The target was the DNA/RNA-binding protein Alba, from Candidatus Bathyarchaeota archaeon.

Target sequence: MSNNIVYIGSKPAMSYCTAVLQVMADNDSVKLMARGRAISHAVDVAEITRNRFLTDLVVDSIEIGTEELESERGEPRNVSNITITLKK

Starting minibinder sequence: MKKLTLSNRKRFLSTLRENYPYFSKDFGLTDKEVQQMADDFLQAAQEDYPNDPALFAAAAAKAEKKTKKKKKKKKKKMKKFALFLYALYALLF

Computed backbone of the complex, before any changes:
């Protein structure tokens, strides 16, 4: 279910690192999900967390894809996404 | 995992010290402020159970008392750092 997912947006990286730590208190894995320009930020969050704070985490998987979203004008837009899974 | 020992105190503090630039960049805290808040947090944890929400509120309240002028953004960032401290402590032990 979604209790082990952290959605990555435009907040500072440490805000997301805090959320990852909270998820890992009760879970063996966490999924970092991001779209478009937030993708590089998700990679940053994953790398900061596992290299600096939870050094026993490994990258279990990285999945990429495309989503169709509606623009404000109602036209469909394709947006890239990523899901990074970190585990103990 | 609940008990504060000399070993896990050193581990907690060294993790923070090794990563001061992240706290300055994202929380706007000086190295001294990070160290002081971490020391206050661990002092409270020695006296109280670490997973007590009142413990973390007390640490945030101590930081706010030192800041007399209205710094709304600073107070919010200190609260976020206190949440990070709690999460890190719970995971390292």

All structures and binding outcomes described here were predicted by computation, and none was measured.

## Round 1

The swaps F23M/D26R/L83Y/A87V were made together. In the binder's first helix, Phe23 had rested against target Met14 and Phe53, while Asp26 had touched Pro12 and Met14 and hydrogen-bonded to the backbone of Ala13 and Met14. In its fourth helix, Leu83 had grazed target Thr18, and Ala87 had met Leu21.

The predicted effect was strongly negative, so the starting design remained the baseline. The variant could not be placed reliably on the target. Arginine may have been unable to replace aspartate's backbone bonds, but any of the swaps could have contributed.

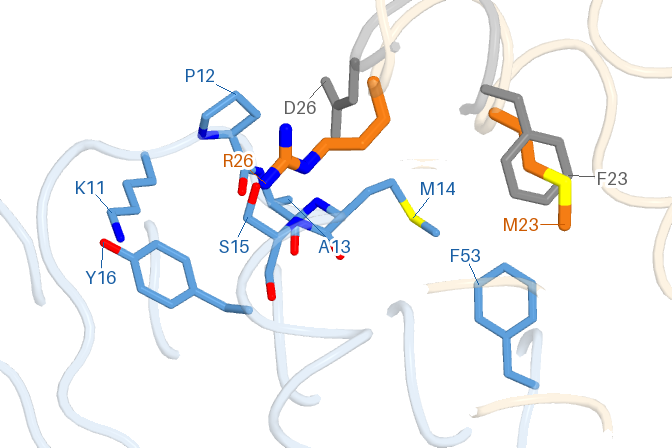
D26R and F23M are overlaid on the earlier design's pose near target Pro12, Ala13, Met14 and Phe53, with old side chains gray, new ones orange and target residues blue. These views use one predicted model apiece and draw its polar contacts as dashes; the text goes by what most predictions agree on, which may be fewer bonds.

## Round 2

Next came E18K/Y22P/F27I/F84L. In the first helix, Glu18 had formed a backbone hydrogen bond with target Arg52, Tyr22 had lain against Met14, Ile48 and Arg52, and Phe27 had touched Met14. Phe84, in the fourth helix, had reached target Met14, Thr18, Leu21 and Phe53.

By the model, this variant was far less likely to bind, and it was dropped. No trustworthy complex emerged. Removing several aromatic rings probably thinned the hydrophobic packing, and proline can disrupt a helix, though these effects could not be separated.

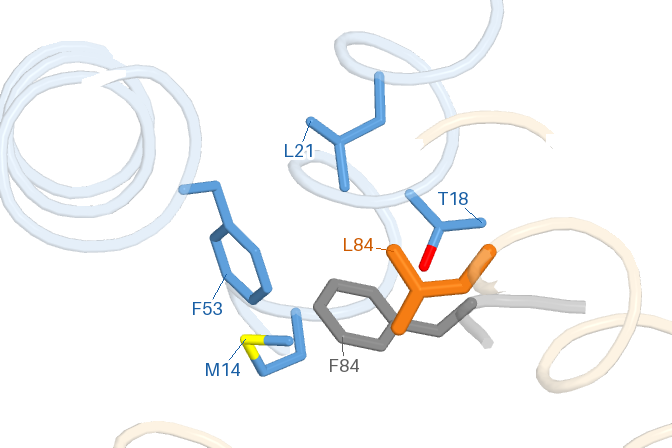
F84L is shown with target Met14, Thr18, Leu21 and Phe53.

## Round 3

M37I changed a residue in the binder's second helix that had no stable contact with the target.

The swap was computed to be unfavorable and was not kept. Ile37 also stayed off the target, while binder Leu88 gained a contact with target Phe53. The contacts did not explain the decline. Isoleucine branches close to the backbone and may have fitted the binder's own fold less well than flexible methionine.

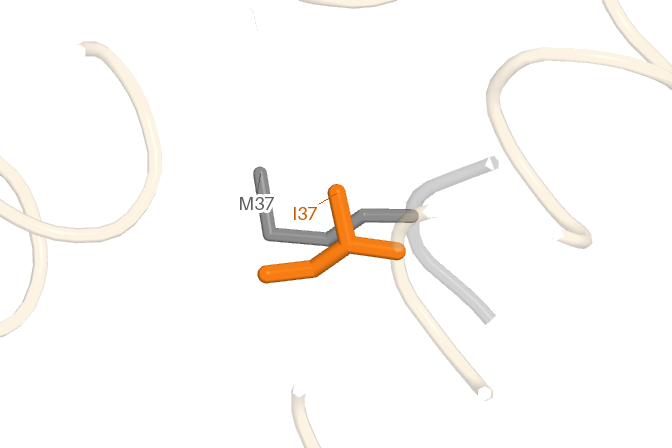
M37I is shown, with no target residue close enough to draw.

## Round 4

A90R put a long, positively charged side chain in the fourth helix, where the small Ala90 had made no lasting contact with the target.

This swap was expected to enhance affinity, and the variant became the baseline. Arg90 lay against target Ala25 and formed a salt bridge with the target's Asp26. Elsewhere, binder Asn19 gained a hydrogen bond to the backbone of target Arg52. Arginine's reach probably let it pair with an acidic group that alanine had left unused, extending the interface.

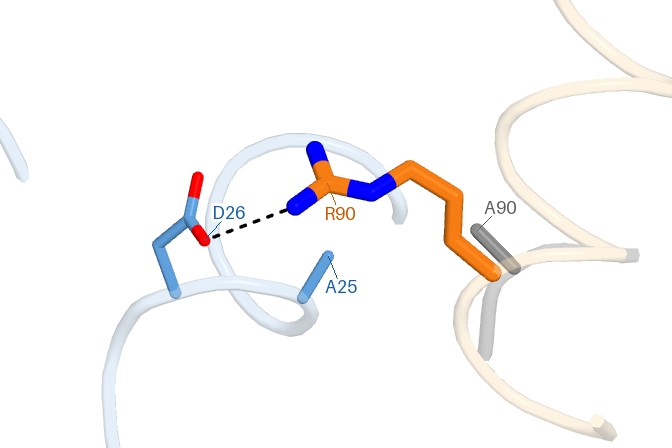
A90R is shown with target Ala25 and Asp26.

## Round 5

L42V shortened a side chain in the second helix. Leu42 had not touched the target consistently.

The modelled interface deteriorated sharply, and the baseline stood. Val42 made no regular contact either. Binder Leu88 picked up target Phe53, but binder Glu18 and Asn19 both lost backbone hydrogen bonds with target Arg52. Leucine may have supported the arrangement of the binding helices, so that a smaller, branched residue disturbed the interface from a distance.

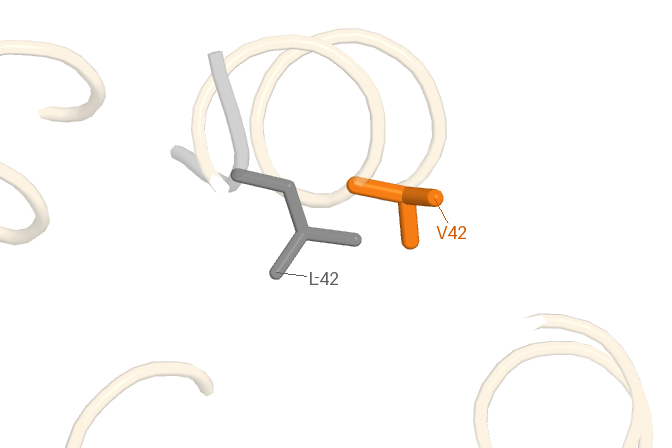
L42V is shown, with no target residue near enough to appear.

## Round 6

E18W/Y22L/L83V/L88M altered both binding helices. Glu18 had made its backbone bond with target Arg52, and Tyr22 had covered Met14, Ile48 and Arg52. In this baseline, Leu83 had sat against target Thr18 and Gln22, and Leu88 against Leu21.

The combination was computed to be highly unfavorable and was discarded. Trp18 had no stable target contact, and Leu22 touched Met14 and Phe53 but no longer Ile48 or Arg52. Val83 only brushed its neighbors, while Met88 kept Leu21 and added Phe53. Binder Asn19 also lost its bond to the Arg52 backbone. A looser hold around Arg52 was a plausible cause, though no single swap could be blamed.

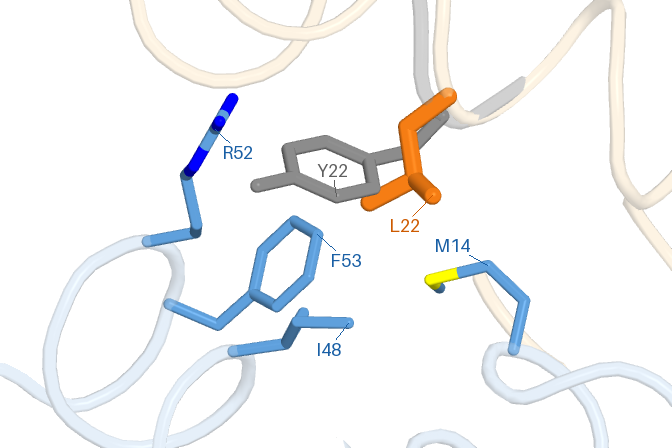
Y22L is shown with target Met14, Ile48, Arg52 and Phe53.

## Round 7

D26G removed the side chain of the binder's Asp26, which had touched target Pro12 and Met14 and bonded to the backbone of Ala13 and Met14.

A large reduction in affinity was expected, so Asp26 stayed. Gly26 merely skimmed Pro12 and Met14, and the hydrogen bonds disappeared. Binder Thr15 also lost target Phe53, and Tyr22 lost Met14. Backbone NH groups at the start of a helix are good partners for a carboxylate, so aspartate probably anchored the binder by capping this target helix. Glycine could not do that, and may also have loosened the binder's own helix.

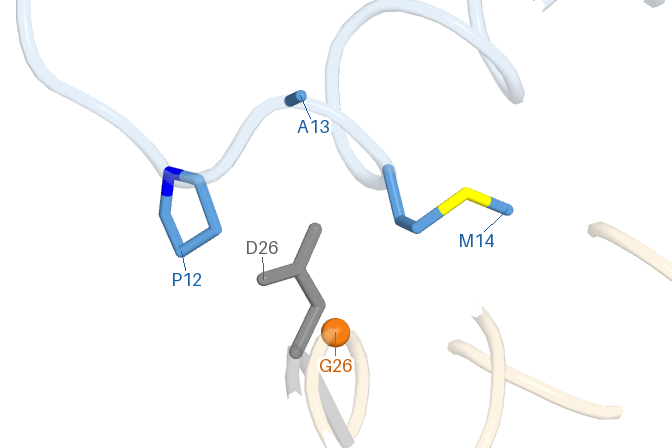
D26G is shown with target Pro12, Ala13 and Met14.

## Round 8

L91R introduced a charge near the end of the fourth helix. Leu91 had nestled among target Leu21, Met24, Ala25 and Leu54.

The predicted effect was negative, and the baseline was unchanged. Arg91 kept Leu21 and Leu54 and formed a salt bridge with target Asp56, but gave up Met24 and Ala25. Binder Asn19 lost its bond to the target's Arg52 backbone. The new ion pair apparently did not repay the loss of hydrophobic packing. Unlike the arginine at position 90, this one displaced a residue that already suited its surroundings.

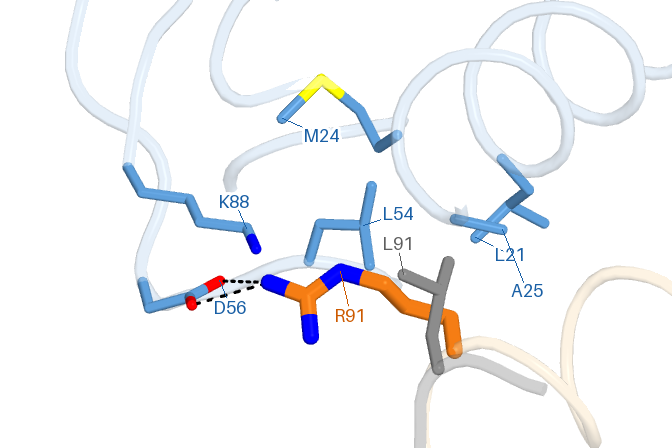
L91R is shown with target Leu21, Met24, Ala25, Leu54, Asp56 and Lys88.

## Round 9

N19D exchanged an amide for a similarly sized acid in the first helix. Asn19 had hydrogen-bonded to target Arg52, including its backbone, and had pressed against Arg52 and Phe53.

The model made binding much less likely, and the swap was rejected. It gave no dependable placement for the binder. An acid beside arginine might seem attractive, but asparagine can both donate and accept hydrogen bonds, whereas charged aspartate only accepts. The backbone bond probably needed a donor, and burying a charge beside Phe53 may have added a cost.

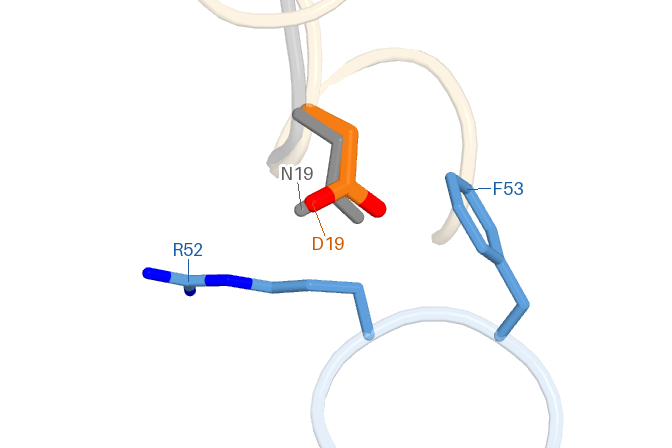
N19D is shown with target Arg52 and Phe53.

## Round 10

N19R tested the opposite charge at the same position, again replacing the asparagine that had engaged target Arg52 and Phe53.

The predicted effect was heavily negative, so Asn19 was retained. The position of the bound variant was too uncertain to assign contacts. Arginine can donate hydrogen bonds, but it is much longer and may have repelled Arg52. Together with the aspartate result, this suggested that the site suited a compact, neutral, polar side chain.

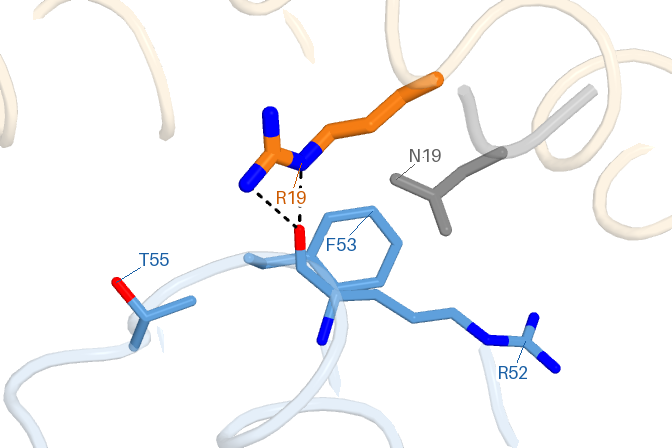
N19R is shown with target Arg52, Phe53 and Thr55.

## Round 11

F27L replaced an aromatic ring in the first helix with a smaller hydrophobic group. Phe27 had leaned on target Met14.

The modelled interface deteriorated greatly, and the swap was set aside. Leu27 made no persistent contact with the target. Methionine packs well against aromatic faces, and leucine probably lacked the reach and flat surface to do the same job. The earlier variant containing Ile27 was consistent with this, although it carried other swaps.

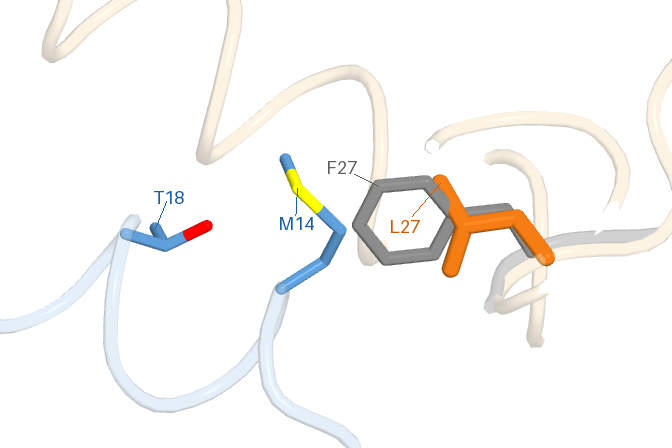
F27L is shown with target Met14 and Thr18.

## Round 12

This round combined Y22F/A44I/K71T/K75I. Only Tyr22 had been in regular contact with the target, at Met14, Ile48 and Arg52. Ala44 lay in the second helix, Lys71 in a loop and Lys75 in the fourth helix.

The set was computed to be favorable, and all its swaps entered the baseline. Phe22 kept the same partners as tyrosine, showing that the hydroxyl was dispensable for those contacts. Ile44, Thr71 and Ile75 stayed off the target. The contacts therefore did not explain the gain. A less polar ring or a steadier binder fold might have helped, but no swap was tested alone.

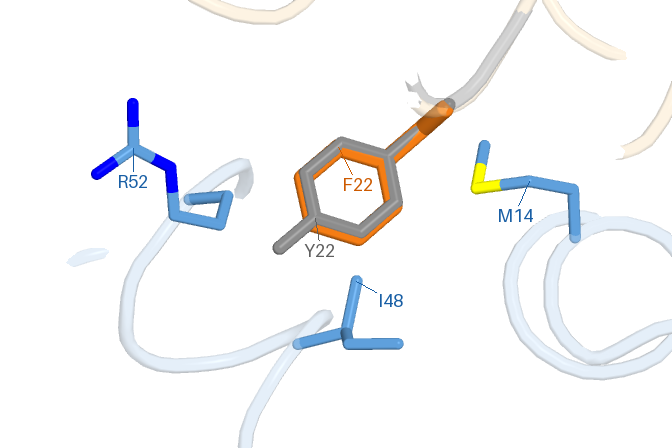
Y22F is shown with target Met14, Ile48 and Arg52.

## Round 13

E18Y/F22D/F23L/L83H changed positions in the first and fourth helices. Glu18 had held its backbone bond with target Arg52, Phe22 had met Met14, Ile48 and Arg52, and Phe23 had met Met14 and Phe53. Leu83 had rested on target Thr18 and Gln22.

These swaps were expected to reduce affinity severely, and none was carried forward. The model found no convincing bound arrangement. Losing neighboring rings and placing an acid beside Met14 and Ile48 probably spoiled the hydrophobic fit, though the individual effects remained unknown.

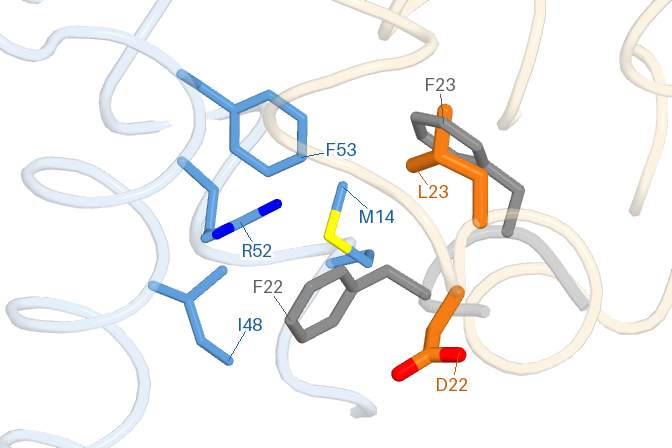
F22D and F23L are overlaid on the earlier design's pose with target Met14, Ile48, Arg52 and Phe53.

## Round 14

D26G was tried on the updated baseline, where binder Asp26 had still touched target Pro12 and Met14 and bonded to the backbone of Ala13 and Met14.

Binding was far less likely by the model, and aspartate was kept. Gly26 only grazed Met14. Binder Arg11 gained a salt bridge with target Asp56, but Glu18 and Asn19 lost their backbone bonds with target Arg52. The repeated result supported the idea that aspartate helped hold the whole first helix in position.

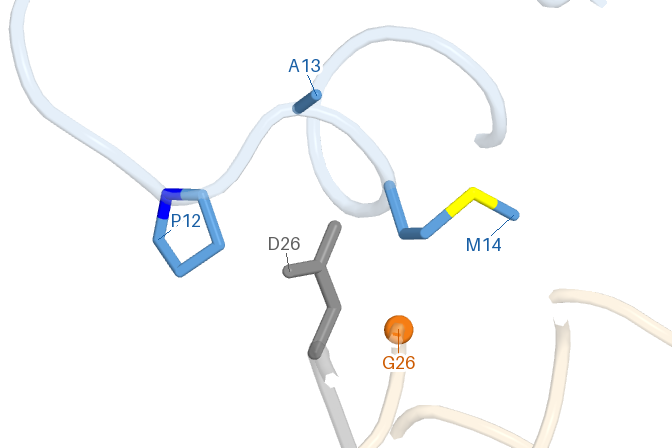
D26G is shown beside target Pro12, Ala13 and Met14.

## Round 15

M37I was also revisited on this baseline. Met37, in the second helix, had still made no steady contact with the target.

This time the predicted effect was strongly negative, and the swap was again left out. Ile37 remained off the interface, yet binder Glu18 and Asn19 lost their backbone bonds with target Arg52. The resemblance to L42V suggested that the second helix influenced how the first was presented to the target.

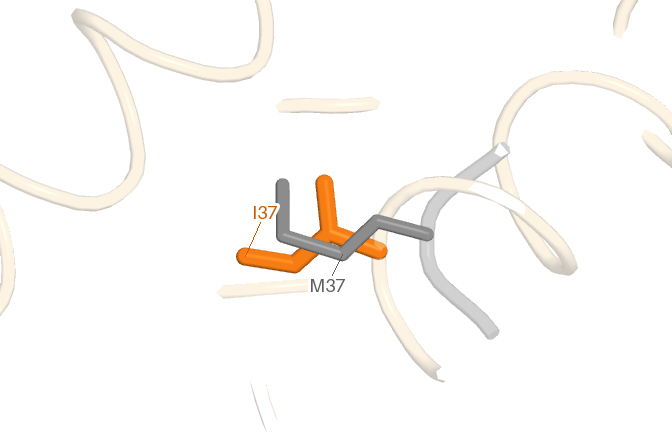
M37I is shown without target residues, as none lies close enough.

## Round 16

A82V enlarged a fourth-helix residue that had no consistent contact with the target.

The modelled interface was essentially unchanged, and the baseline kept Ala82. Val82 did not engage the target either. The position probably had room for a slightly larger side chain but offered it no useful partner.

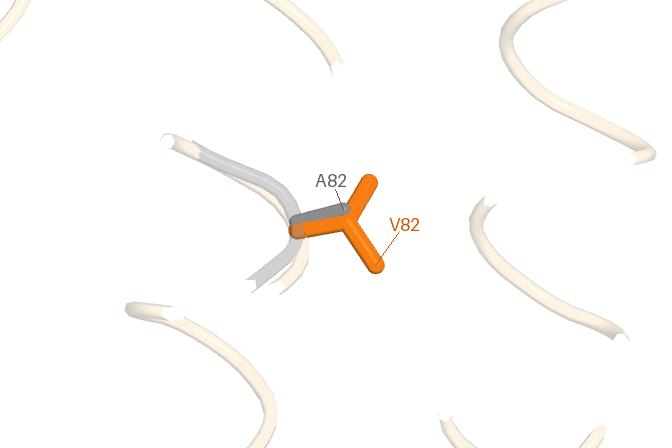
A82V is shown, with no target residue close enough to include.

## The best design and what the target favored

The best design came from round 12 and carried Y22F/A44I/K71T/K75I/A90R. By the model, it was far more likely to bind than the starting design, and its interface was predicted with confidence.

Final sequence: MKKLTLSNRKRFLSTLRENYPFFSKDFGLTDKEVQQMADDFLQIAQEDYPNDPALFAAAAAKAEKKTKKKTKKKIKKMKKFALFLYALYRLLF

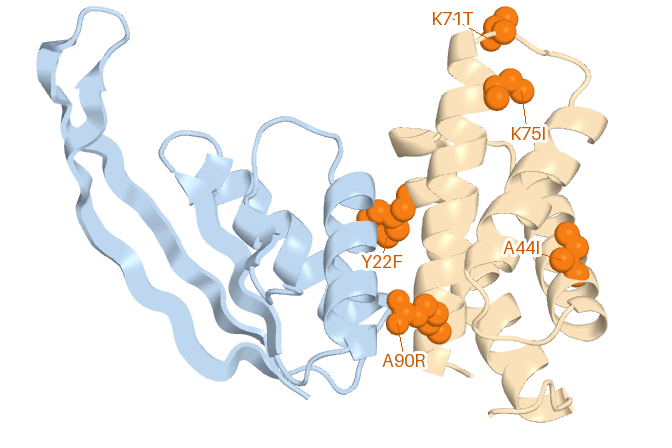
The whole final complex is shown with the target pale blue, the binder pale orange and the side chains that differ from the start as orange spheres.

The predictions favored a hydrophobic center, with aromatic rings at binder positions 22, 23, 27 and 84 gathered around target Met14 and extending toward Ile48, Phe53 and Leu21. The evidence was clearest for Phe27, since the others were changed only in combinations. Binder Leu83, Ala87, Leu88 and Leu91 continued the packing along the target helix from Thr18 to Ala25, with leucine preferred to arginine at position 91.

Around this center, the predictions favored well-matched polar groups: binder Asp26 against the backbone of target Ala13 and Met14, neutral Asn19 at target Arg52, and Arg90 reaching the target's Asp26. They argued against shrinking the aromatic residues, charging position 19, removing the aspartate side chain at position 26, or trading hydrophobic packing for a salt bridge. They also favored keeping Met37 and Leu42 over shorter, branched replacements, even though neither made steady contact with the target.